The target is the translesion error-prone DNA polymerase V autoproteolytic subunit from Sphingobacteriales.

Target sequence: MKEITLYKRGTAHTLIPLYAEAIHAGFESPAADYEEARIDLNDYVSKYPAATFFARVTGECMTGSGIYPNDLLVVDKSLTPQQGDIVVGIIDNEFILRSYFKQGNKEYLMPDNNYFKPIERSEVSHFEIWGVVPHSVLDQRRRNGARINRFEQALRR

Starting binder: MILTTEDLKKMTPERLEDFIDRAAIRIQISMDRIDDGIDIEENEKKLVYYALSYMLLTEILEKKLQ

Computed backbone of the complex, before any changes:
Amino acid sequence: MKEITLYKRGTAHTLIPLYAEAIHAGFESPAADYEEARIDLNDYVSKYPAATFFARVTGECMTGSGIYPNDLLVVDKSLTPQQGDIVVGIIDNEFILRSYFKQGNKEYLMPDNNYFKPIERSEVSHFEIWGVVPHSVLDQRRRNGARINRFEQALRR
Amino acid sequence: MILTTEDLKKMTPERLEDFIDRAAIRIQISMDRIDDGIDIEENEKKLVYYALSYMLLTEILEKKLQ
């Protein structure tokens, strides 16, 4: 079962100027609104190495960590996994989303959802940590309930 | 208009949340278009831009709420 869809474009060093141009050139929607704001990302982008990629979550293995289907993951291949890091691994040529967990001489790819089983390094023929996930972007539909509540409160006036 | 990081730091939490919500919507649209094979290169650029915007905005909002 596929757990993420990895987008092939990263934030490679050569993309920084392209992002600045996209900001100044505008995207389709902003051209219709002269007053719509743009964010200057030039300084912020320098914090992200060339090995940064994005992935769409399609599975439910990390819902205990607040990661749900249709969330966007930021994946950094330059980071060395640390205890508890959320990582993208490769098992049997499939990308898998898990938390890295080391205990004694054993290494695990742990789910944060009781319906999924841990994967221990010795149990598989190929166990690879492809990248570390330092950030995720929440699916807005998960927030619909809270947003509806705010609208209902506003309308009681 | 072009907003710098310093401009964002001066915003109210409510305005920051509005930008965050709009960025998340654009991220979803871009992902859907890429997955559907629509204007892939353009939507990949948009995805990166809105994802980084989302991340910067949430970082600033979190600091203001501490």

Every structure and outcome here is a computed prediction, with no laboratory measurement behind it.

## Step 1: Leu52Ile + Leu57Lys

The predicted interaction between the target and the Leu52Ile + Leu57Lys variant suffers badly. In the starting binder's third helix, Leu52 rests on target Leu41 and Tyr48, and Leu57 on target Ile39. The variant cannot be placed reliably, so its contacts are unknown. Branching near the backbone or charge beside a nonpolar residue could be responsible. The starting design remains the current lead.

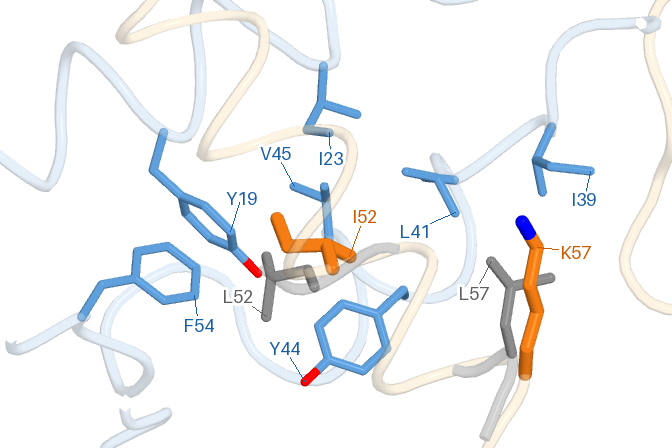
Leu52Ile + Leu57Lys near target Ile39 and Leu41, with old side chains gray, new ones orange and target residues blue. These views use one predicted model apiece and draw its polar contacts as dashes; the description keeps to bonds found in a majority of the models.

## Step 2: Leu52Trp + Tyr54His

Upon Leu52Trp + Tyr54His, the complex is predicted to form more readily. The binder shifts, and Trp52 reaches beyond leucine's partners to target Tyr44, Val45, Thr52 and Phe54, also hydrogen-bonding to the target's Arg9 backbone. His54 keeps tyrosine's contact with target Val137, adds Leu138 and bonds to the Val137 backbone. Both rings combine packing with hydrogen bonding, which may explain the gain. This variant becomes the current lead.

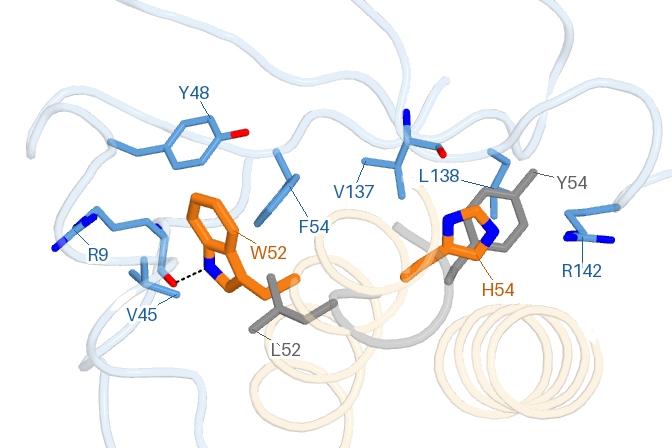
Leu52Trp + Tyr54His with target Arg9, Val45, Phe54 and Val137.

## Step 3: Ile2Met + Ala24Arg

With Ile2Met + Ala24Arg, predicted binding weakens sharply. Both original residues only graze the target. Met2, in the binder's strand, now lies against target Arg38 and Asp40, and Arg24, in the second helix, against target Val137. However, the binder moves and His54 loses its backbone bond, perhaps a greater cost than the new packing repays. Neither mutation is kept.

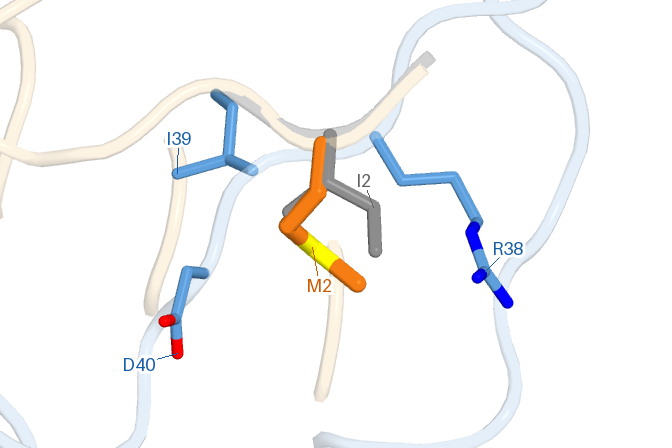
Ile2Met near target Arg38 and Asp40, with the old binder overlaid on the new pose.

## Step 4: Ala24Tyr + Leu57Val

The modelled interaction with the Ala24Tyr + Leu57Val variant suffers greatly. Tyr24 reaches further than alanine, meeting target Leu138 and Asp139 and bonding to the target's Asn70 backbone. The shorter Val57 loses target Ile39, and the binder shifts, drawing its Tyr49 off target Ile16. Crowding at 24 or a gap at 57 could be the cause. The current lead stays.

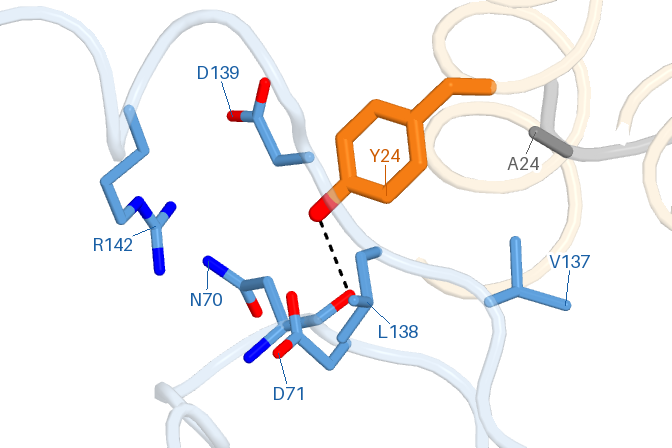
Ala24Tyr beside target Asn70, Leu138 and Asp139.

## Step 5: Phe19Tyr + Ile20Trp

Upon Phe19Tyr + Ile20Trp, the modelled complex forms less readily. In the second helix, Phe19 has no stable partner, and Tyr19 only brushes target Ala37. Trp20 gives up isoleucine's contact with target Arg142. The added bulk finds little to rest on, and the binder shifts. The pair is dropped.

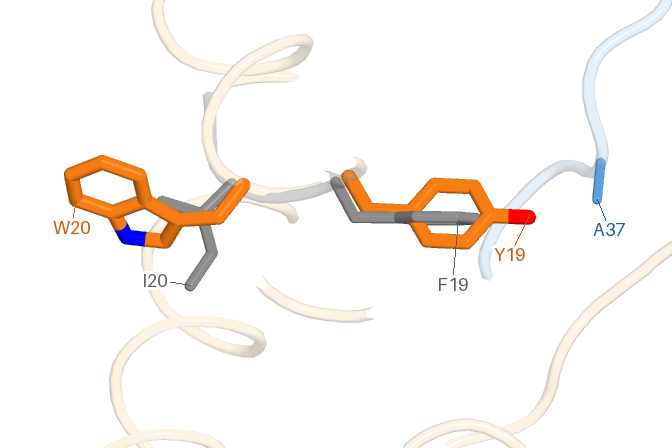
Phe19Tyr + Ile20Trp near target Ala37, with the old binder overlaid on the new pose.

## Step 6: Ile20Leu + Glu44Ile

With Ile20Leu + Glu44Ile, computed binding weakens. Leu20 also lets go of target Arg142. In the third helix, position 44 trades glutamate's contact with target Tyr7 for a nonpolar one with target Leu18. The accompanying shift breaks the backbone bond made by binder Trp52, a plausible cost. The current lead is unchanged.

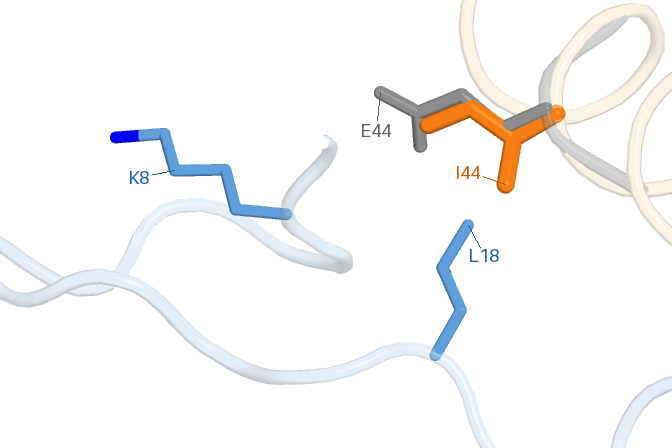
Glu44Ile with target Lys8 and Leu18, the old binder overlaid on the new pose.

## Step 7: Phe19Leu + Arg22Val

The predicted interaction with the Phe19Leu + Arg22Val variant suffers severely. Neither original residue has a lasting target contact, whereas Leu19 meets target Ala31 and Tyr34, and Val22 meets target Leu18 and Tyr19. These reasonable nonpolar pairings do not explain the decline, though binder Trp52 again loses its hydrogen bond. Both mutations are discarded.

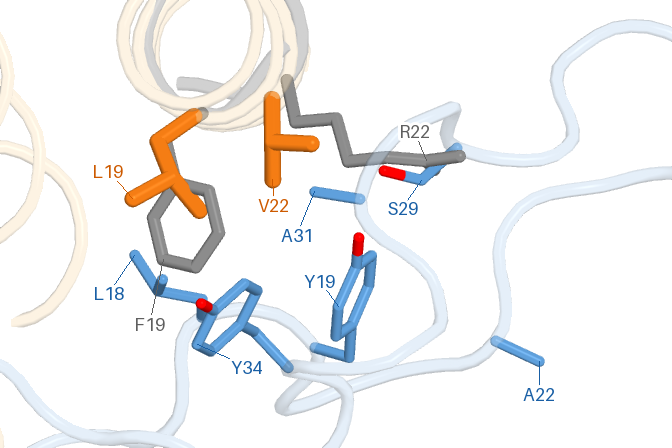
Phe19Leu + Arg22Val with target Leu18, Tyr19, Ala31 and Tyr34.

## Step 8: Ile2Val + Met31Glu

Upon Ile2Val + Met31Glu, the complex is expected to form far less readily. Val2 settles against target Asp40, which isoleucine only brushes. In the second helix, Met31 lies on target Arg56 and Leu72; Glu31 instead forms a salt bridge with Arg56 and a hydrogen bond with target Tyr7. The Leu72 contact disappears, as does binder Asp35's bridge to Arg56, so the new charge may merely displace an existing pairing while sacrificing nonpolar contact. The current lead stands.

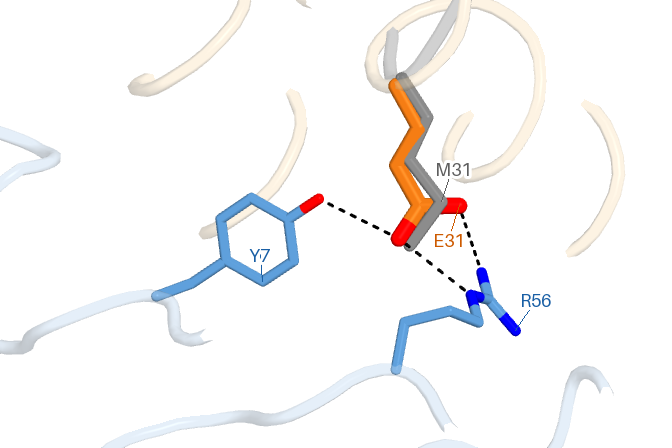
Met31Glu with target Tyr7 and Arg56, the old binder overlaid on the new pose.

## Step 9: Ala23Ser + Tyr50Glu

With Ala23Ser + Tyr50Glu, modelled binding weakens. Position 23 has no consistent target contact either way. Tyr50, in the third helix, covers target Leu18, while Glu50 finds no partner and the binder shifts. A carboxylate is probably a poor substitute for a ring against this nonpolar residue. The pair is not retained.

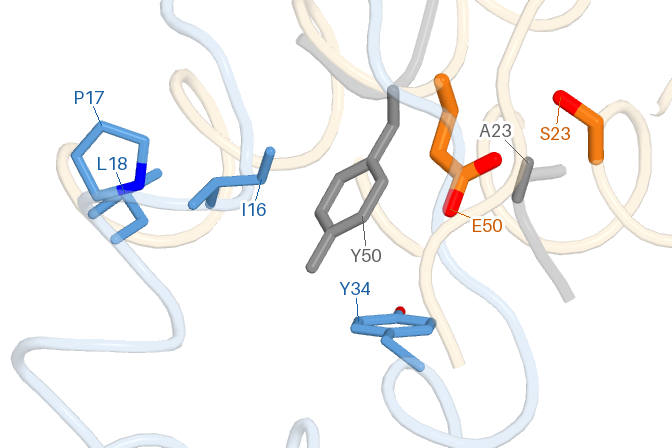
Ala23Ser + Tyr50Glu with target Ile16, Pro17 and Leu18.

## Step 10: Lys45Glu + Val48Ala

The computed interaction with the Lys45Glu + Val48Ala variant benefits. Lys45 only skims target Ile16, but Glu45 accepts a hydrogen bond from target Thr14. Val48 presses on target Arg9 and Phe54, which Ala48 touches lightly. Elsewhere, binder Asp32 regains a salt bridge to target Arg56, and binder Asp35 a hydrogen bond to target Tyr7. The new bond, the extra room or both may help. This becomes the current lead.

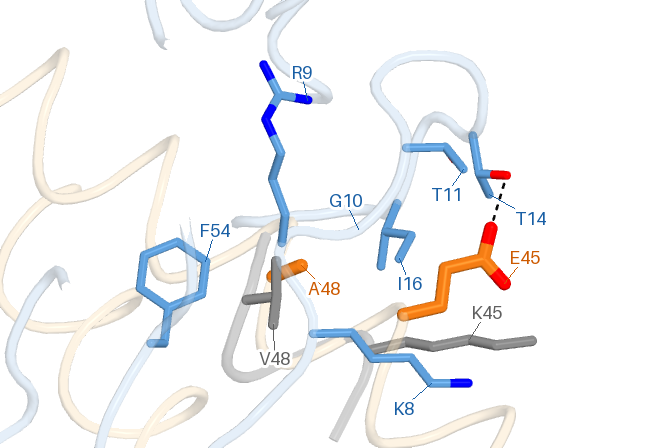
Lys45Glu + Val48Ala with target Arg9, Thr14, Ile16 and Phe54.

## Step 11: Phe19Met + Ser53Ala

Upon Phe19Met + Ser53Ala, the predicted complex forms less readily. Phe19 now lies on target Leu18 and Tyr19; Met19 keeps the tyrosine but exchanges Leu18 for target Ile39. Ala53 packs against target Leu41, which serine only grazes. These modest changes offer no clear explanation. The current lead stays.

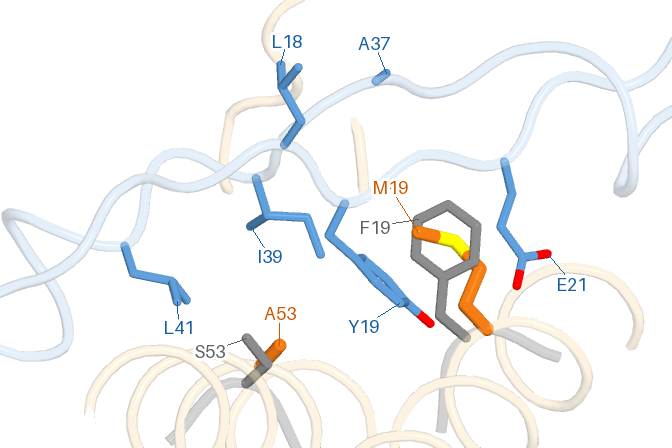
Phe19Met + Ser53Ala with target Leu18, Tyr19, Ile39 and Leu41.

## Step 12: Glu44Ser + Leu57Ile

With Glu44Ser + Leu57Ile, predicted binding weakens greatly. Glu44 forms a salt bridge with target Lys8 in the current lead, and the short, neutral serine scarcely reaches that residue. Ile57 preserves leucine's contact with target Ile39. The lost charge pair is the visible suspect, although isoleucine also suits a helix less well. Neither mutation carries forward.

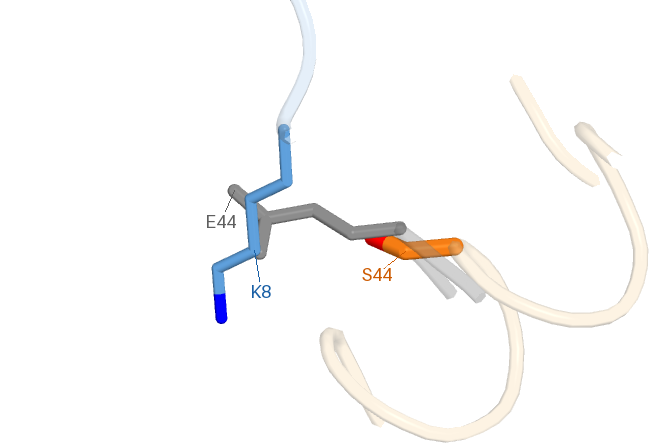
Glu44Ser beside target Lys8.

## Step 13: Leu47His + Ser53Thr

The modelled interaction with the Leu47His + Ser53Thr variant suffers heavily. His47 retains leucine's contact with target Tyr7 and adds target Phe54, while Thr53, like serine, only brushes the target. Binder Met31 loses target Leu72. A polar ring may fit this nonpolar patch poorly, but the contacts hardly account for so large a drop. The current lead holds.

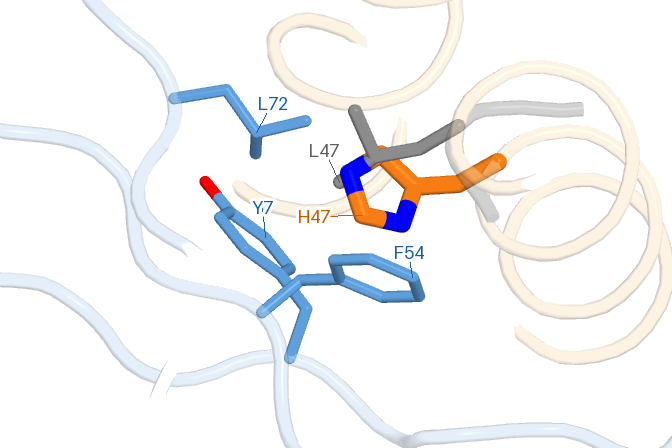
Leu47His among target Tyr7, Phe54 and Leu72.

## Step 14: Glu44Gln + Leu57Val

Upon Glu44Gln + Leu57Val, the complex is predicted to form less readily. Gln44 still lies against target Lys8 but lacks the charge for glutamate's salt bridge. Val57 only just reaches target Ile39, on which leucine rests. Either loss could matter, and the pair is dropped.

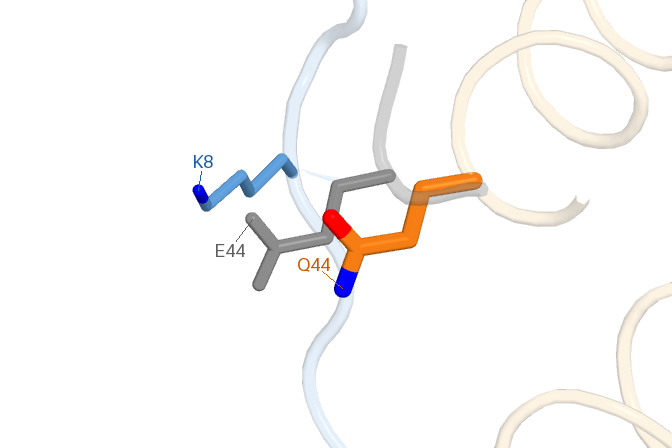
Glu44Gln next to target Lys8.

## Step 15: Ile20Val + Arg26Met

With Ile20Val + Arg26Met, predicted binding improves. Neither isoleucine nor valine at 20 has a stable target contact here. Arg26, also in the second helix, has none either, but Met26 lies along target Glu21. Binder Met11 and Phe19 gain target Tyr34, and binder Arg22 bonds to the target's Leu18 backbone. The gain may reflect better seating of this whole region. The variant becomes the current lead.

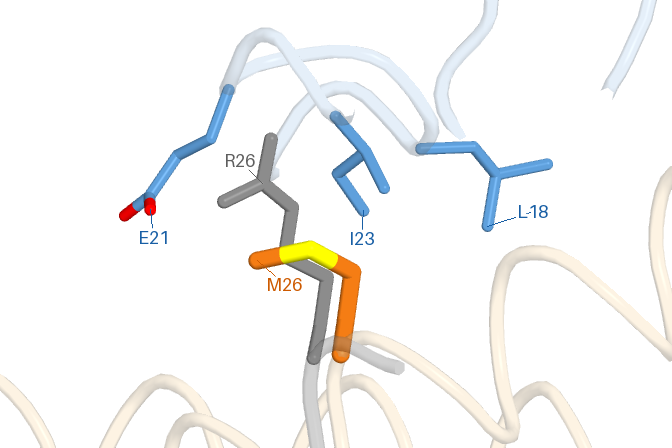
Arg26Met with target Leu18, Glu21 and Ile23.

## Step 16: Ala51Val + Trp52Met

The computed interaction with the Ala51Val + Trp52Met variant suffers sharply. Val51 adds target Leu72 to alanine's contact with target Phe54. Met52 keeps much of tryptophan's packing but loses target Thr52 and Phe54, along with the bond to the target's Arg9 backbone. A flexible chain probably cannot replace the broad ring, though valine may also crowd the site. The current lead stays.

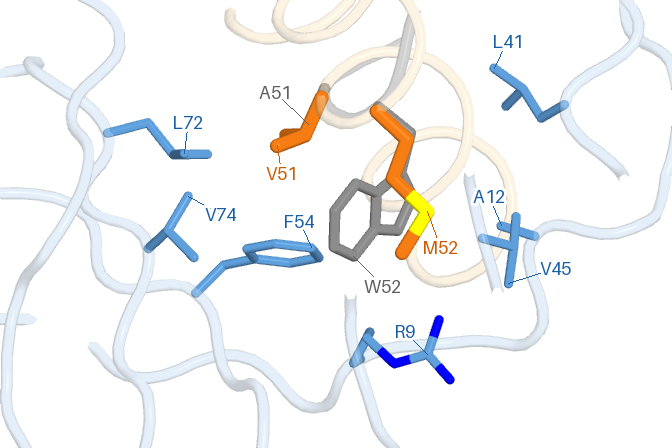
Ala51Val + Trp52Met with target Arg9, Leu41, Phe54 and Leu72.

## Step 17: Trp52Leu + His54Trp

Upon Trp52Leu + His54Trp, the modelled complex forms much less readily. Of tryptophan's partners, Leu52 keeps only target Leu41 and Phe54. Trp54 still touches target Val137 but loses histidine's contact with target Leu138. Both backbone hydrogen bonds vanish, suggesting that each ring's shape and donor placement matter. Neither mutation is kept.

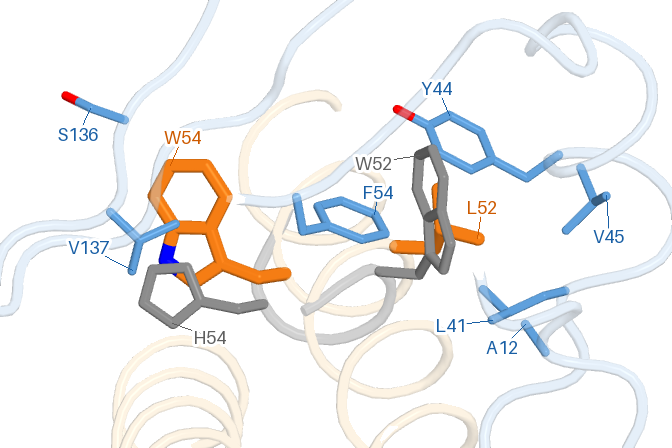
Trp52Leu + His54Trp with target Leu41, Phe54 and Val137.

## What the predictions favor

The best design carries Ile20Val + Arg26Met + Lys45Glu + Val48Ala + Leu52Trp + Tyr54His. It has a confidently modelled interface and is predicted to bind far better than the start.

Final binder: MILTTEDLKKMTPERLEDFVDRAAIMIQISMDRIDDGIDIEENEEKLAYYAWSHMLLTEILEKKLQ

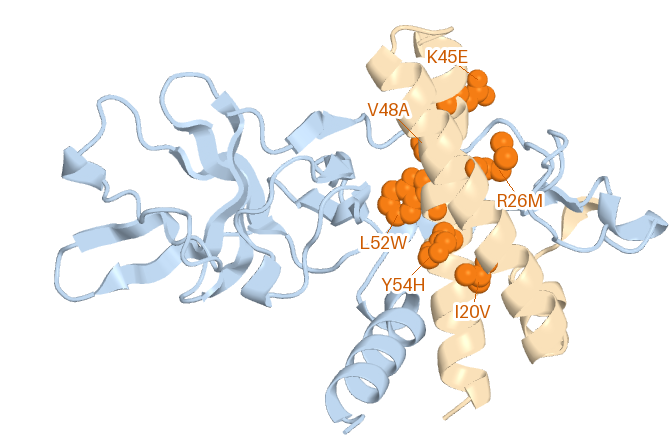
The final complex, with the target pale blue, the binder pale orange and the changed side chains as orange spheres.

Because mutations come in pairs, preferences at single positions are inferences. The predictions center on the binder's third helix. They favor tryptophan at 52, against target Leu41, Tyr44, Val45, Tyr48 and Phe54, and histidine at 54, against target Val137 and Leu138, each also bonding to the target backbone. Nearby, they favor small residues at 48 and 51, leucines at 47 and 57 facing target Tyr7 and Ile39, and tyrosines at 49 and 50 along the target loop around Ile16. Glutamates suit 44 and 45, opposite target Lys8 and Thr14.

In the second helix, the predictions favor phenylalanine at 19, arginine at 22 and methionines at 26 and 31, with Asp32 and Asp35 pairing with target Arg56. The binder's first strand contributes backbone bonds to target Glu36, Arg38 and Asp40.

They disfavor bulk at 24, smaller side chains at 52, loss of the charge at 44, and polar or charged replacements at 31, 47, 50 and 57. New contacts offer little promise when they displace those already holding the binder in place.